Side-chain variation in a minibinder to a Methanothermobacter endonuclease

Target, an endonuclease from Methanothermobacter (possibly a single domain of it): MIKRPLNYSKNEEKYSIMLKTVVEHLRDQGYDLKVNNGKKKLRPRMLKGFLPDVHALNGSDEIVVEISTDNSDIRKWRRFAYTDGIRFWIVAPYPIADSVKTCVETFSIPAEVYACNGTMELKRVL

Starting binder: NRELIEILYRILNDPEGRALFFRILRILLRFMGYSEEGIEELMRKYEPNPSPTRGEAKALFEEVKDILGFEDTRPFINHVRRKVREMKAQ

The predicted pose of the binder on its target:
């Protein structure tokens, strides 16, 4: 199978900015967070064989977040989205947000899609 | 699945459905990390034919199923059919 290799060095700064944006947004809204940032005690538990980027809890409101950059695993999205009792967010940079929306709509994945710009803001696009 | 192949056949023989199918397929393949060369090789095989036979539609269905898996191929084809119906209802 021919796939474009994932280039983490080109995307690490963008991913970090997006992760920080999501974390600050959800903390400001009162969620307790687990964040997949390399620290074992702080990272989310594995769900259906994958680690989410952020796992947020506020009472009975539970959000699982996937940050989508230039190479995403749609199998991972489906496994998170169909986890009982959670809301599933996909956060994407503006240039690919429409493609993420198309994928989510095509496969009827129960997800909210947010676009993240370089100014630390989230805009819901689905 | 004989039902899905018939749906795809009808999509591919409708110019608007055909265009939408390949546009979405490109988006999905790029997003899954396929190379531009691999995507265009697949497209070159099927996209230029405006009137595929059912046998040719079956061949494309099998390639899409091998790429997406059956679980994803069904909602993809149904999504395109639904969008085409919405476009024509206006």
């Amino acid at each position: 199978m021919i796939k474009r290799p994932l280039n983490y060095s080109k995307n690490e700064e963008k991913y970090s900015i997006m992760l920080k944006t999501v974390v600050e947004h959800l903390r400001d809204q009162g969620y307790d967070l687990k964040v997949n940032n390399g620290k074992k005690k702080l990272r989310p538990r594995m769900l259906k064989g994958f680690l989410p980027d952020v796992h947020a809890l506020n009472g009975s409101d539970e959000i699982v977040v996937e940050i989508s950059t230039d190479n995403s695993d749609i199998r991972k999205w489906r496994r998170f989205a169909y986890t009982d009792g959670i809301r599933f967010w996909i956060v994407a940079p503006y240039p690919i947000a429409d493609s993420v929306k198309t994928c989510v709509e095509t496969f009827s994945i129960p997800a909210e899609v947010y676009a993240c710009n370089g100014t630390m803001e989230l805009k819901r696009v689905l | 699945n004989r039902e899905l192949i018939e749906i795809l056949y009808r999509i591919l023989n409708d110019p608007e459905g055909r265009a939408l199918f390949f546009r979405i397929l490109r988006i999905l393949l790029r997003f899954m990390g396929y190379s531009e060369e691999g995507i265009e090789e697949l497209m070159r095989k099927y996209e230029p034919n405006p009137s595929p036979t059912r046998g040719e539609a079956k061949a494309l269905f099998e390639e899409v199923k091998d790429i997406l898996g059956f679980e994803d191929t069904r909602p993809f084809i149904n999504h395109v059919r639904r969008k085409v119906r919405e476009m024509k209802a206006q």

All structures and changes in binding described here were predicted, not measured.

1. The first candidate was I24N+M32D, both in binder helix 2, where I24 lay against target T102 and M32 grazed target N71, S72 and I74. Introduced into the starting parent, the pair produced no net change in predicted binding. N24 stayed on T102, and D32 formed a salt bridge with target K3. A gain at one position may have masked a loss at the other.

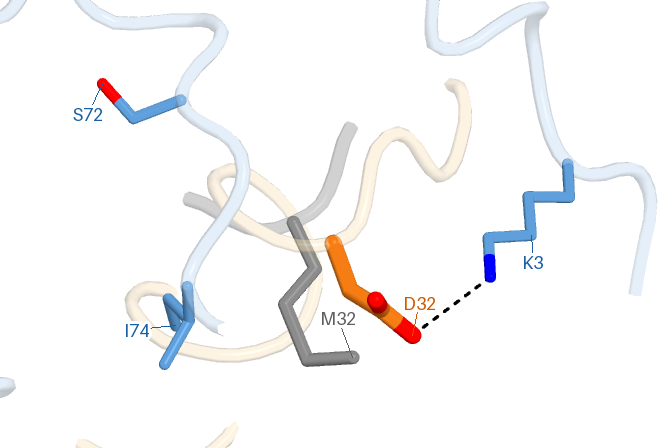
M32D beside target K3, S72 and I74, with the old side chain gray, the new one orange and target residues blue. Here and below, any dashes link polar atoms that lie close in one sampled model; the description keeps to bonds found in a majority of the models.

2. I27W replaced a helix 2 isoleucine that rested on target S99 and T102. This binder was predicted to be a far weaker hit than the parent. No reliable pose emerged; the indole was possibly too large to fit against the target helix.

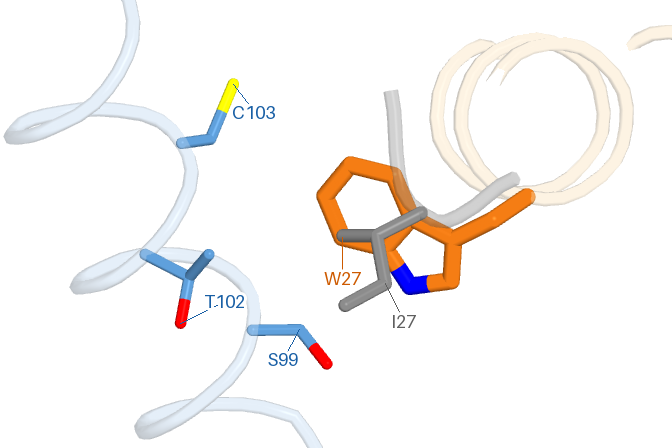
I27W with target S99, T102 and C103.

3. H79N changed a helix 5 histidine that touched target E105 and T106. Per the model, it probably impaired recognition. N79 retained only T106, and a new salt bridge from binder K83 to target E105 apparently did not make up for the missing ring.

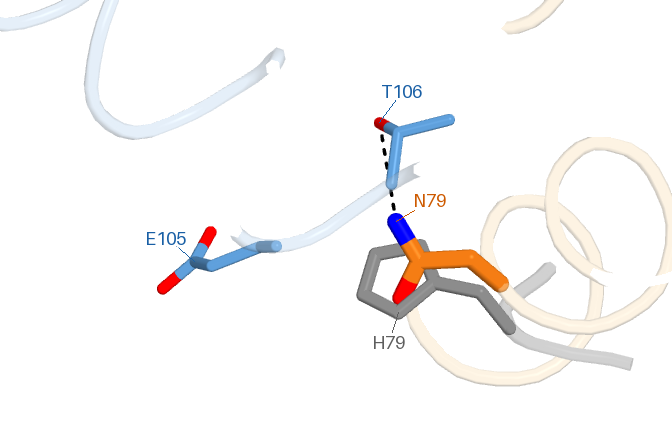
H79N with target E105 and T106.

4. I24Q put an amide in place of the isoleucine lying on target T102. Incorporating it was expected to reduce affinity sharply. Without a dependable pose, the cause remained unclear. Polarity alone was a doubtful explanation, since asparagine had been tolerated here alongside M32D.

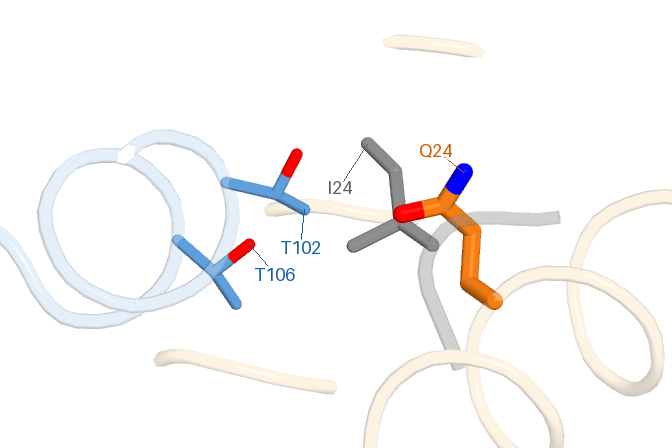
I24Q with target T102 and T106.

5. S35E altered a binder loop residue that had no stable contact with the target. The variant's predicted binding was judged better, and it became the parent. E35 only brushed target K3, but binder I39 and I67 now met target M1. The benefit may have come from better seating of the target's N-terminal segment.

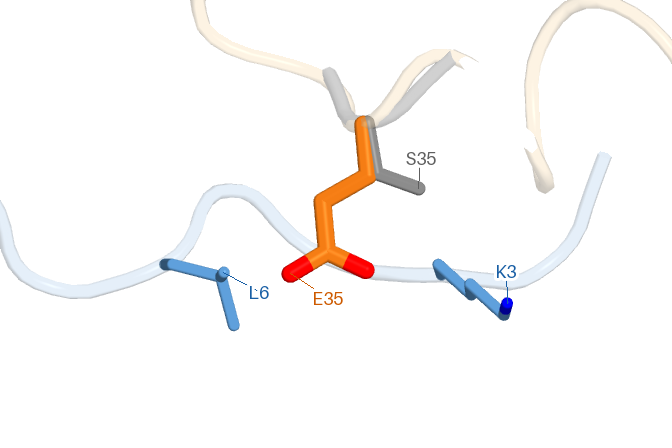
S35E with target K3 and L6, the old binder superimposed on the new pose.

6. M32V shortened a methionine in light contact with target N71 and I74. In the parent, it produced a loss in computed binding. V32 skimmed target P5 and N71, while binder Y34, I39 and I67 all lost target M1. A β-branched residue, less favorable in a helix, may have disturbed the neighboring loop.

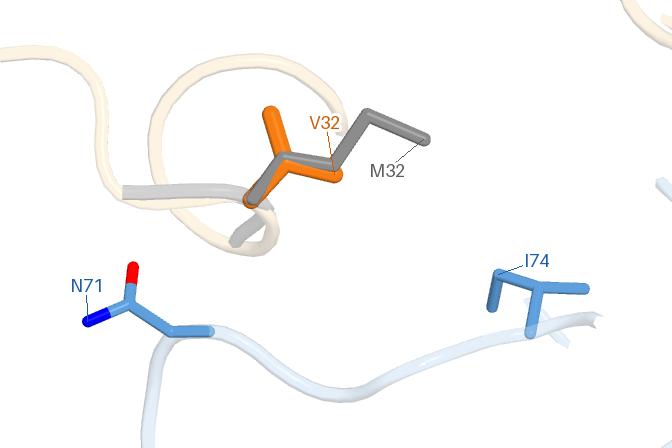
M32V with target N71 and I74.

7. P75K+H79N changed two helix 5 residues, the proline lying on target F107 and the histidine on target E105 and T106. The candidate was modelled as a hit comparable to the parent and was not retained. K75 kept F107 but approached the like charge of target R78; N79 hydrogen-bonded to T106, and binder K83 paired with E105. Because H79N alone had fared worse earlier, the lysine may have compensated for it.

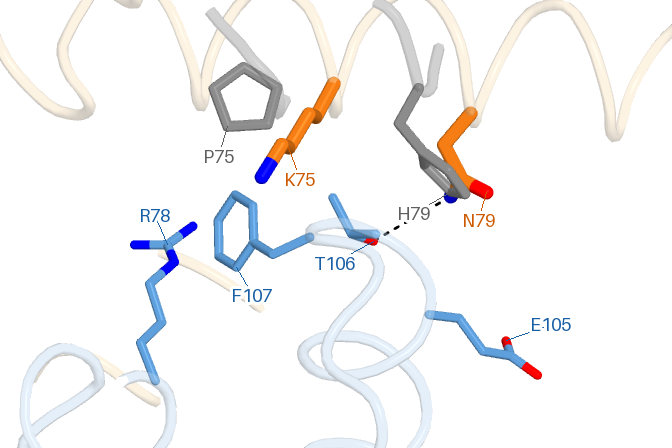
P75K+H79N with target R78, E105, T106 and F107.

8. P75L gave the position facing target F107 a larger aliphatic side chain. According to the model, it probably enhanced recognition, and it was carried forward. L75 remained on F107, although binder Y34, I39 and I67 lost contact with target M1. Leucine plausibly covered the aromatic ring better than proline and suited the helix, without bringing a positive charge near target R78.

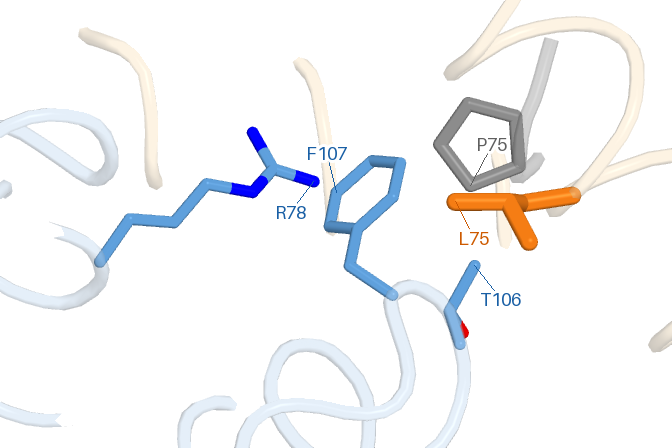
P75L with target R78, T106 and F107.

9. M32F+E41I replaced a methionine that grazed target S72 and I74 and a helix 3 glutamate with no lasting target contact. The pair was not expected to alter affinity, and the parent was kept. F32 lay against target I74 and F107 and made a backbone hydrogen bond to target K3, while I41 remained unengaged. The added contacts brought no evident benefit.

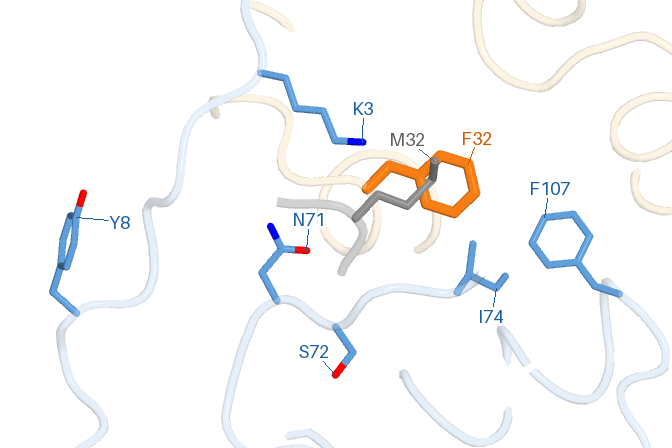
M32F with target K3, Y8, N71, S72, I74 and F107.

10. L28S removed a helix 2 leucine nestled against target C103, T106 and F107. Its computed binding was judged equivalent, and the parent stood. S28 reached only F107, but binder I24, F31 and M32 picked up target T106, S99 and F107, respectively. These neighbors may have made good the lost packing.

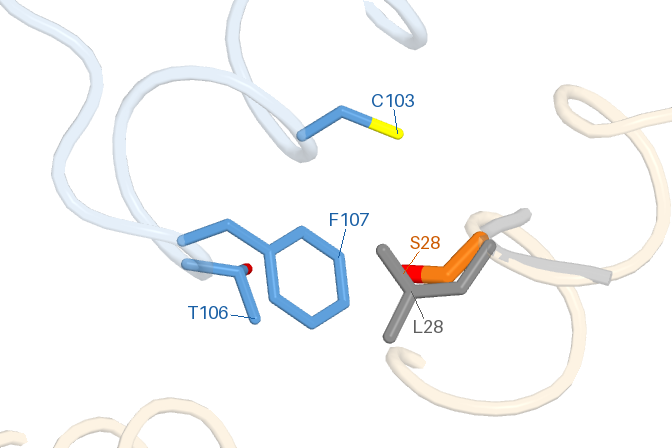
L28S with target C103, T106 and F107.

11. F31I+D72N altered helices 2 and 5. Binder F31 had touched target S72, W77, V100 and C103, while binder D72 formed a salt bridge with target R78 and lay on target F107. Together the mutations produced a large gain in predicted binding and gave the new parent. I31 preserved a main-chain hydrogen bond with target S72 and packed against target I96, S99, V100 and C103; N72 hydrogen-bonded to R78 and kept F107. Isoleucine may have fitted this largely nonpolar patch better, but neither mutation was tested alone.

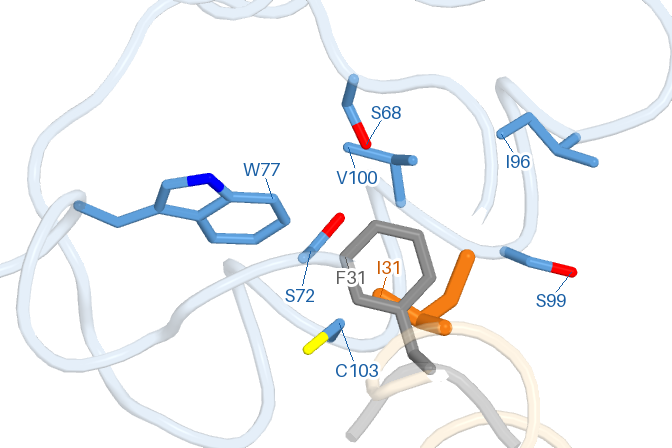
F31I with target S72, W77, I96, S99, V100 and C103.

12. Y34W+F76I exchanged a loop tyrosine resting on target M1 and K3 and a helix 5 phenylalanine resting on target T106. The resulting binder was a far weaker predicted hit than the parent. W34 moved to target I2 and P5, and I76 made no stable contact. The pose shifted, separating binder I24, I27 and L28 from target T102, S99 and C103, respectively. Either original aromatic residue could have helped hold helix 2 in register.

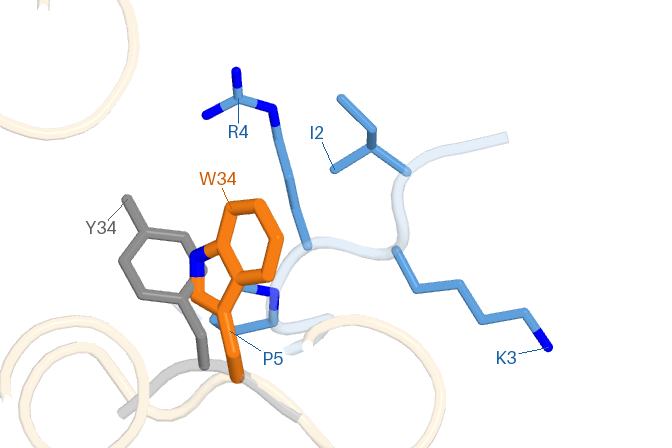
Y34W with target I2, K3, R4 and P5, the old binder superimposed on the new pose.

13. I27H placed an imidazole where isoleucine met target S99 and T102. The model indicated that it probably impaired recognition. H27 kept both contacts and added a hydrogen bond to S99, while binder M32 lost target I74. Taken with I27W, this suggested that a compact aliphatic group suited the site better than a ring.

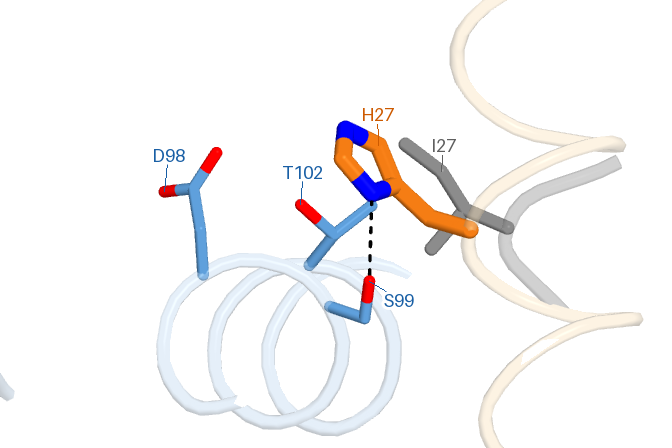
I27H with target D98, S99 and T102.

14. G33Q added a side chain to a loop glycine whose backbone hydrogen-bonded to that of target R4. Its incorporation was predicted to reduce affinity. Q33 kept that bond, leaned on target D70 and hydrogen-bonded to its backbone, but the bond between binder I31 and target S72 no longer joined two main chains. The loop may have depended on a conformation most accessible to glycine.

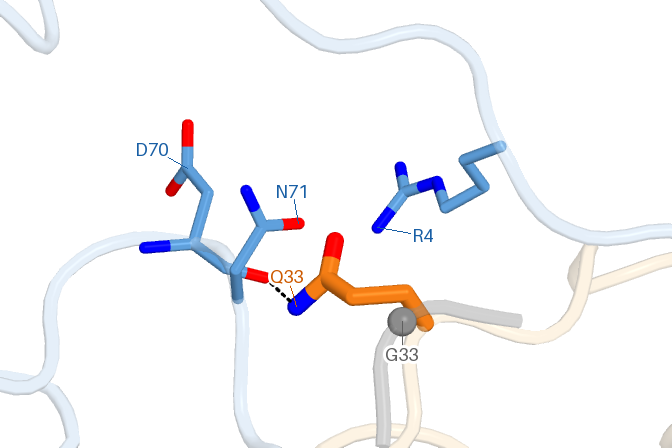
G33Q with target R4, D70 and N71.

15. L12A trimmed a helix 1 leucine that made no persistent target contact. Compared with the parent, its modelled binding was judged equivalent, and it was set aside. A12 also lay clear of the target, which probably explained the tolerance.

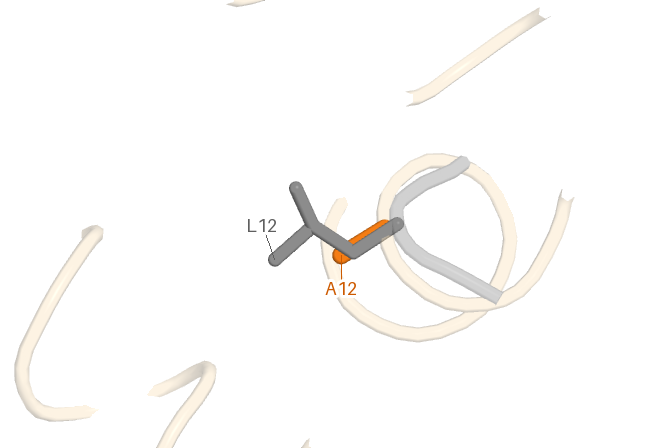
L12A, with no target residue near enough to be drawn.

16. R30N replaced a helix 2 arginine in marginal contact with target R4 and D70. It produced no net change in computed binding and was not adopted. N30 made a backbone hydrogen bond to R4, and the long, charged side chain seemed dispensable.

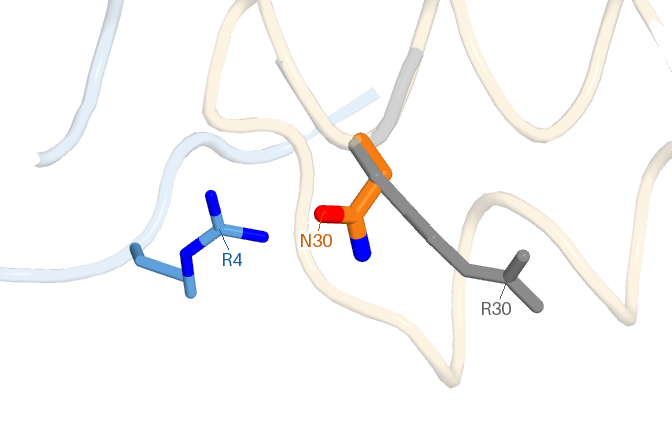
R30N with target R4.

17. L28M+F76L changed the leucine on target C103, T106 and F107 and the phenylalanine on target T106. This candidate was modelled as a much weaker hit than the parent. M28 lay on target I74 and F107, L76 only skimmed F107, and binder I24 slid from target T102 to T106. The earlier tolerance of L28S and the poor showing of Y34W+F76I cast suspicion on the loss of F76, although no candidate isolated it.

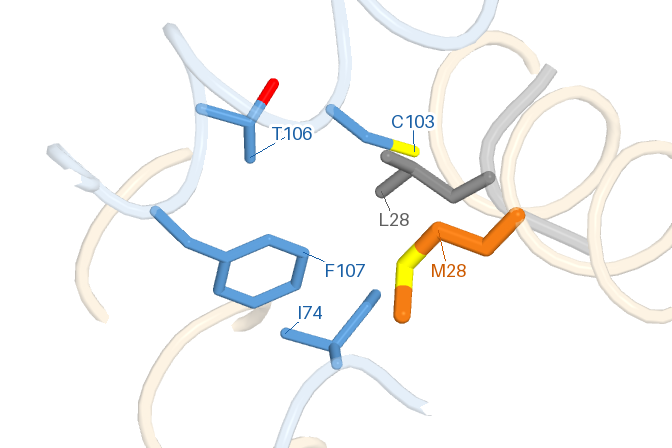
L28M with target I74, C103, T106 and F107.

18. I39S substituted a small polar residue for a helix 3 isoleucine that scarcely reached target M1. Per the model, it probably left recognition intact, and the parent was retained. S39 had no stable target contact, suggesting that the original one had contributed little.

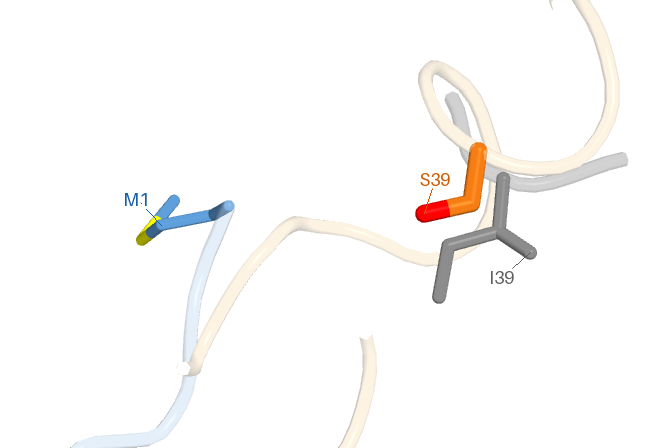
I39S with target M1.

19. E35L replaced the loop glutamate, which in this parent lay against target I2 and R4 and shared a main-chain hydrogen bond with I2. Incorporating leucine was expected to leave affinity unaltered, and the parent stood. L35 merely brushed target K3, so the contacts did not explain the tolerance, but a negative charge appeared unnecessary here.

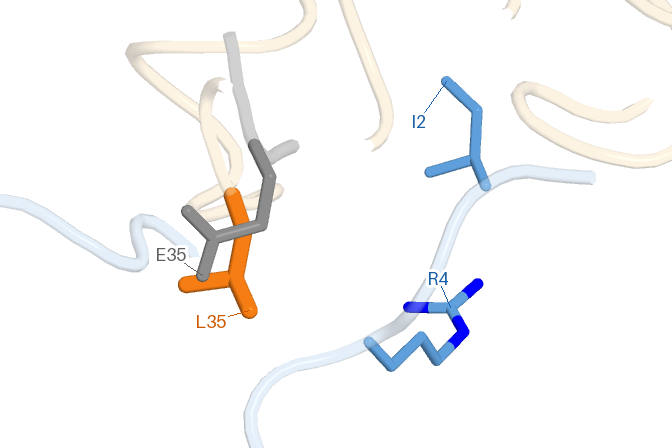
E35L with target I2 and R4.

The best design was candidate 11, which carried F31I+S35E+D72N+P75L and was predicted, with a confident interface, to bind far better than the starting binder.

Its sequence: NRELIEILYRILNDPEGRALFFRILRILLRIMGYEEEGIEELMRKYEPNPSPTRGEAKALFEEVKDILGFENTRLFINHVRRKVREMKAQ

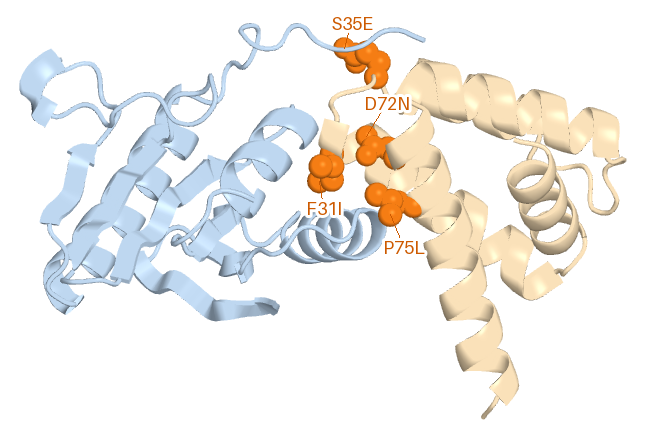
The final complex, with the target pale blue, the binder pale orange and side chains that differ from the start as orange spheres.

The predictions favored a binder that covered the target helix from S99 to F107 with mostly nonpolar side chains. On binder helix 2, this meant isoleucine at 24 and 27 against target T102 and S99, and isoleucine at 31 against target I96, V100 and C103, the last favored jointly with a neutral N72 bonded to target R78. On binder helix 5, it meant leucine at 75 on target F107, histidine at 79 across target E105 and T106, and probably phenylalanine at 76 on T106. The binder loop held the target's N-terminal segment through main-chain hydrogen bonds and the packing of Y34, with glycine preferred at 33 and either glutamate or leucine serving at 35.

Binder positions 12, 28, 30 and 39 tolerated the smaller residues tried. The predictions disfavored rings at 27, glutamine at 24 or 33, valine at 32, asparagine alone at 79, and both pairs that removed F76. An added hydrogen bond or salt bridge was not in itself a sign of better predicted binding.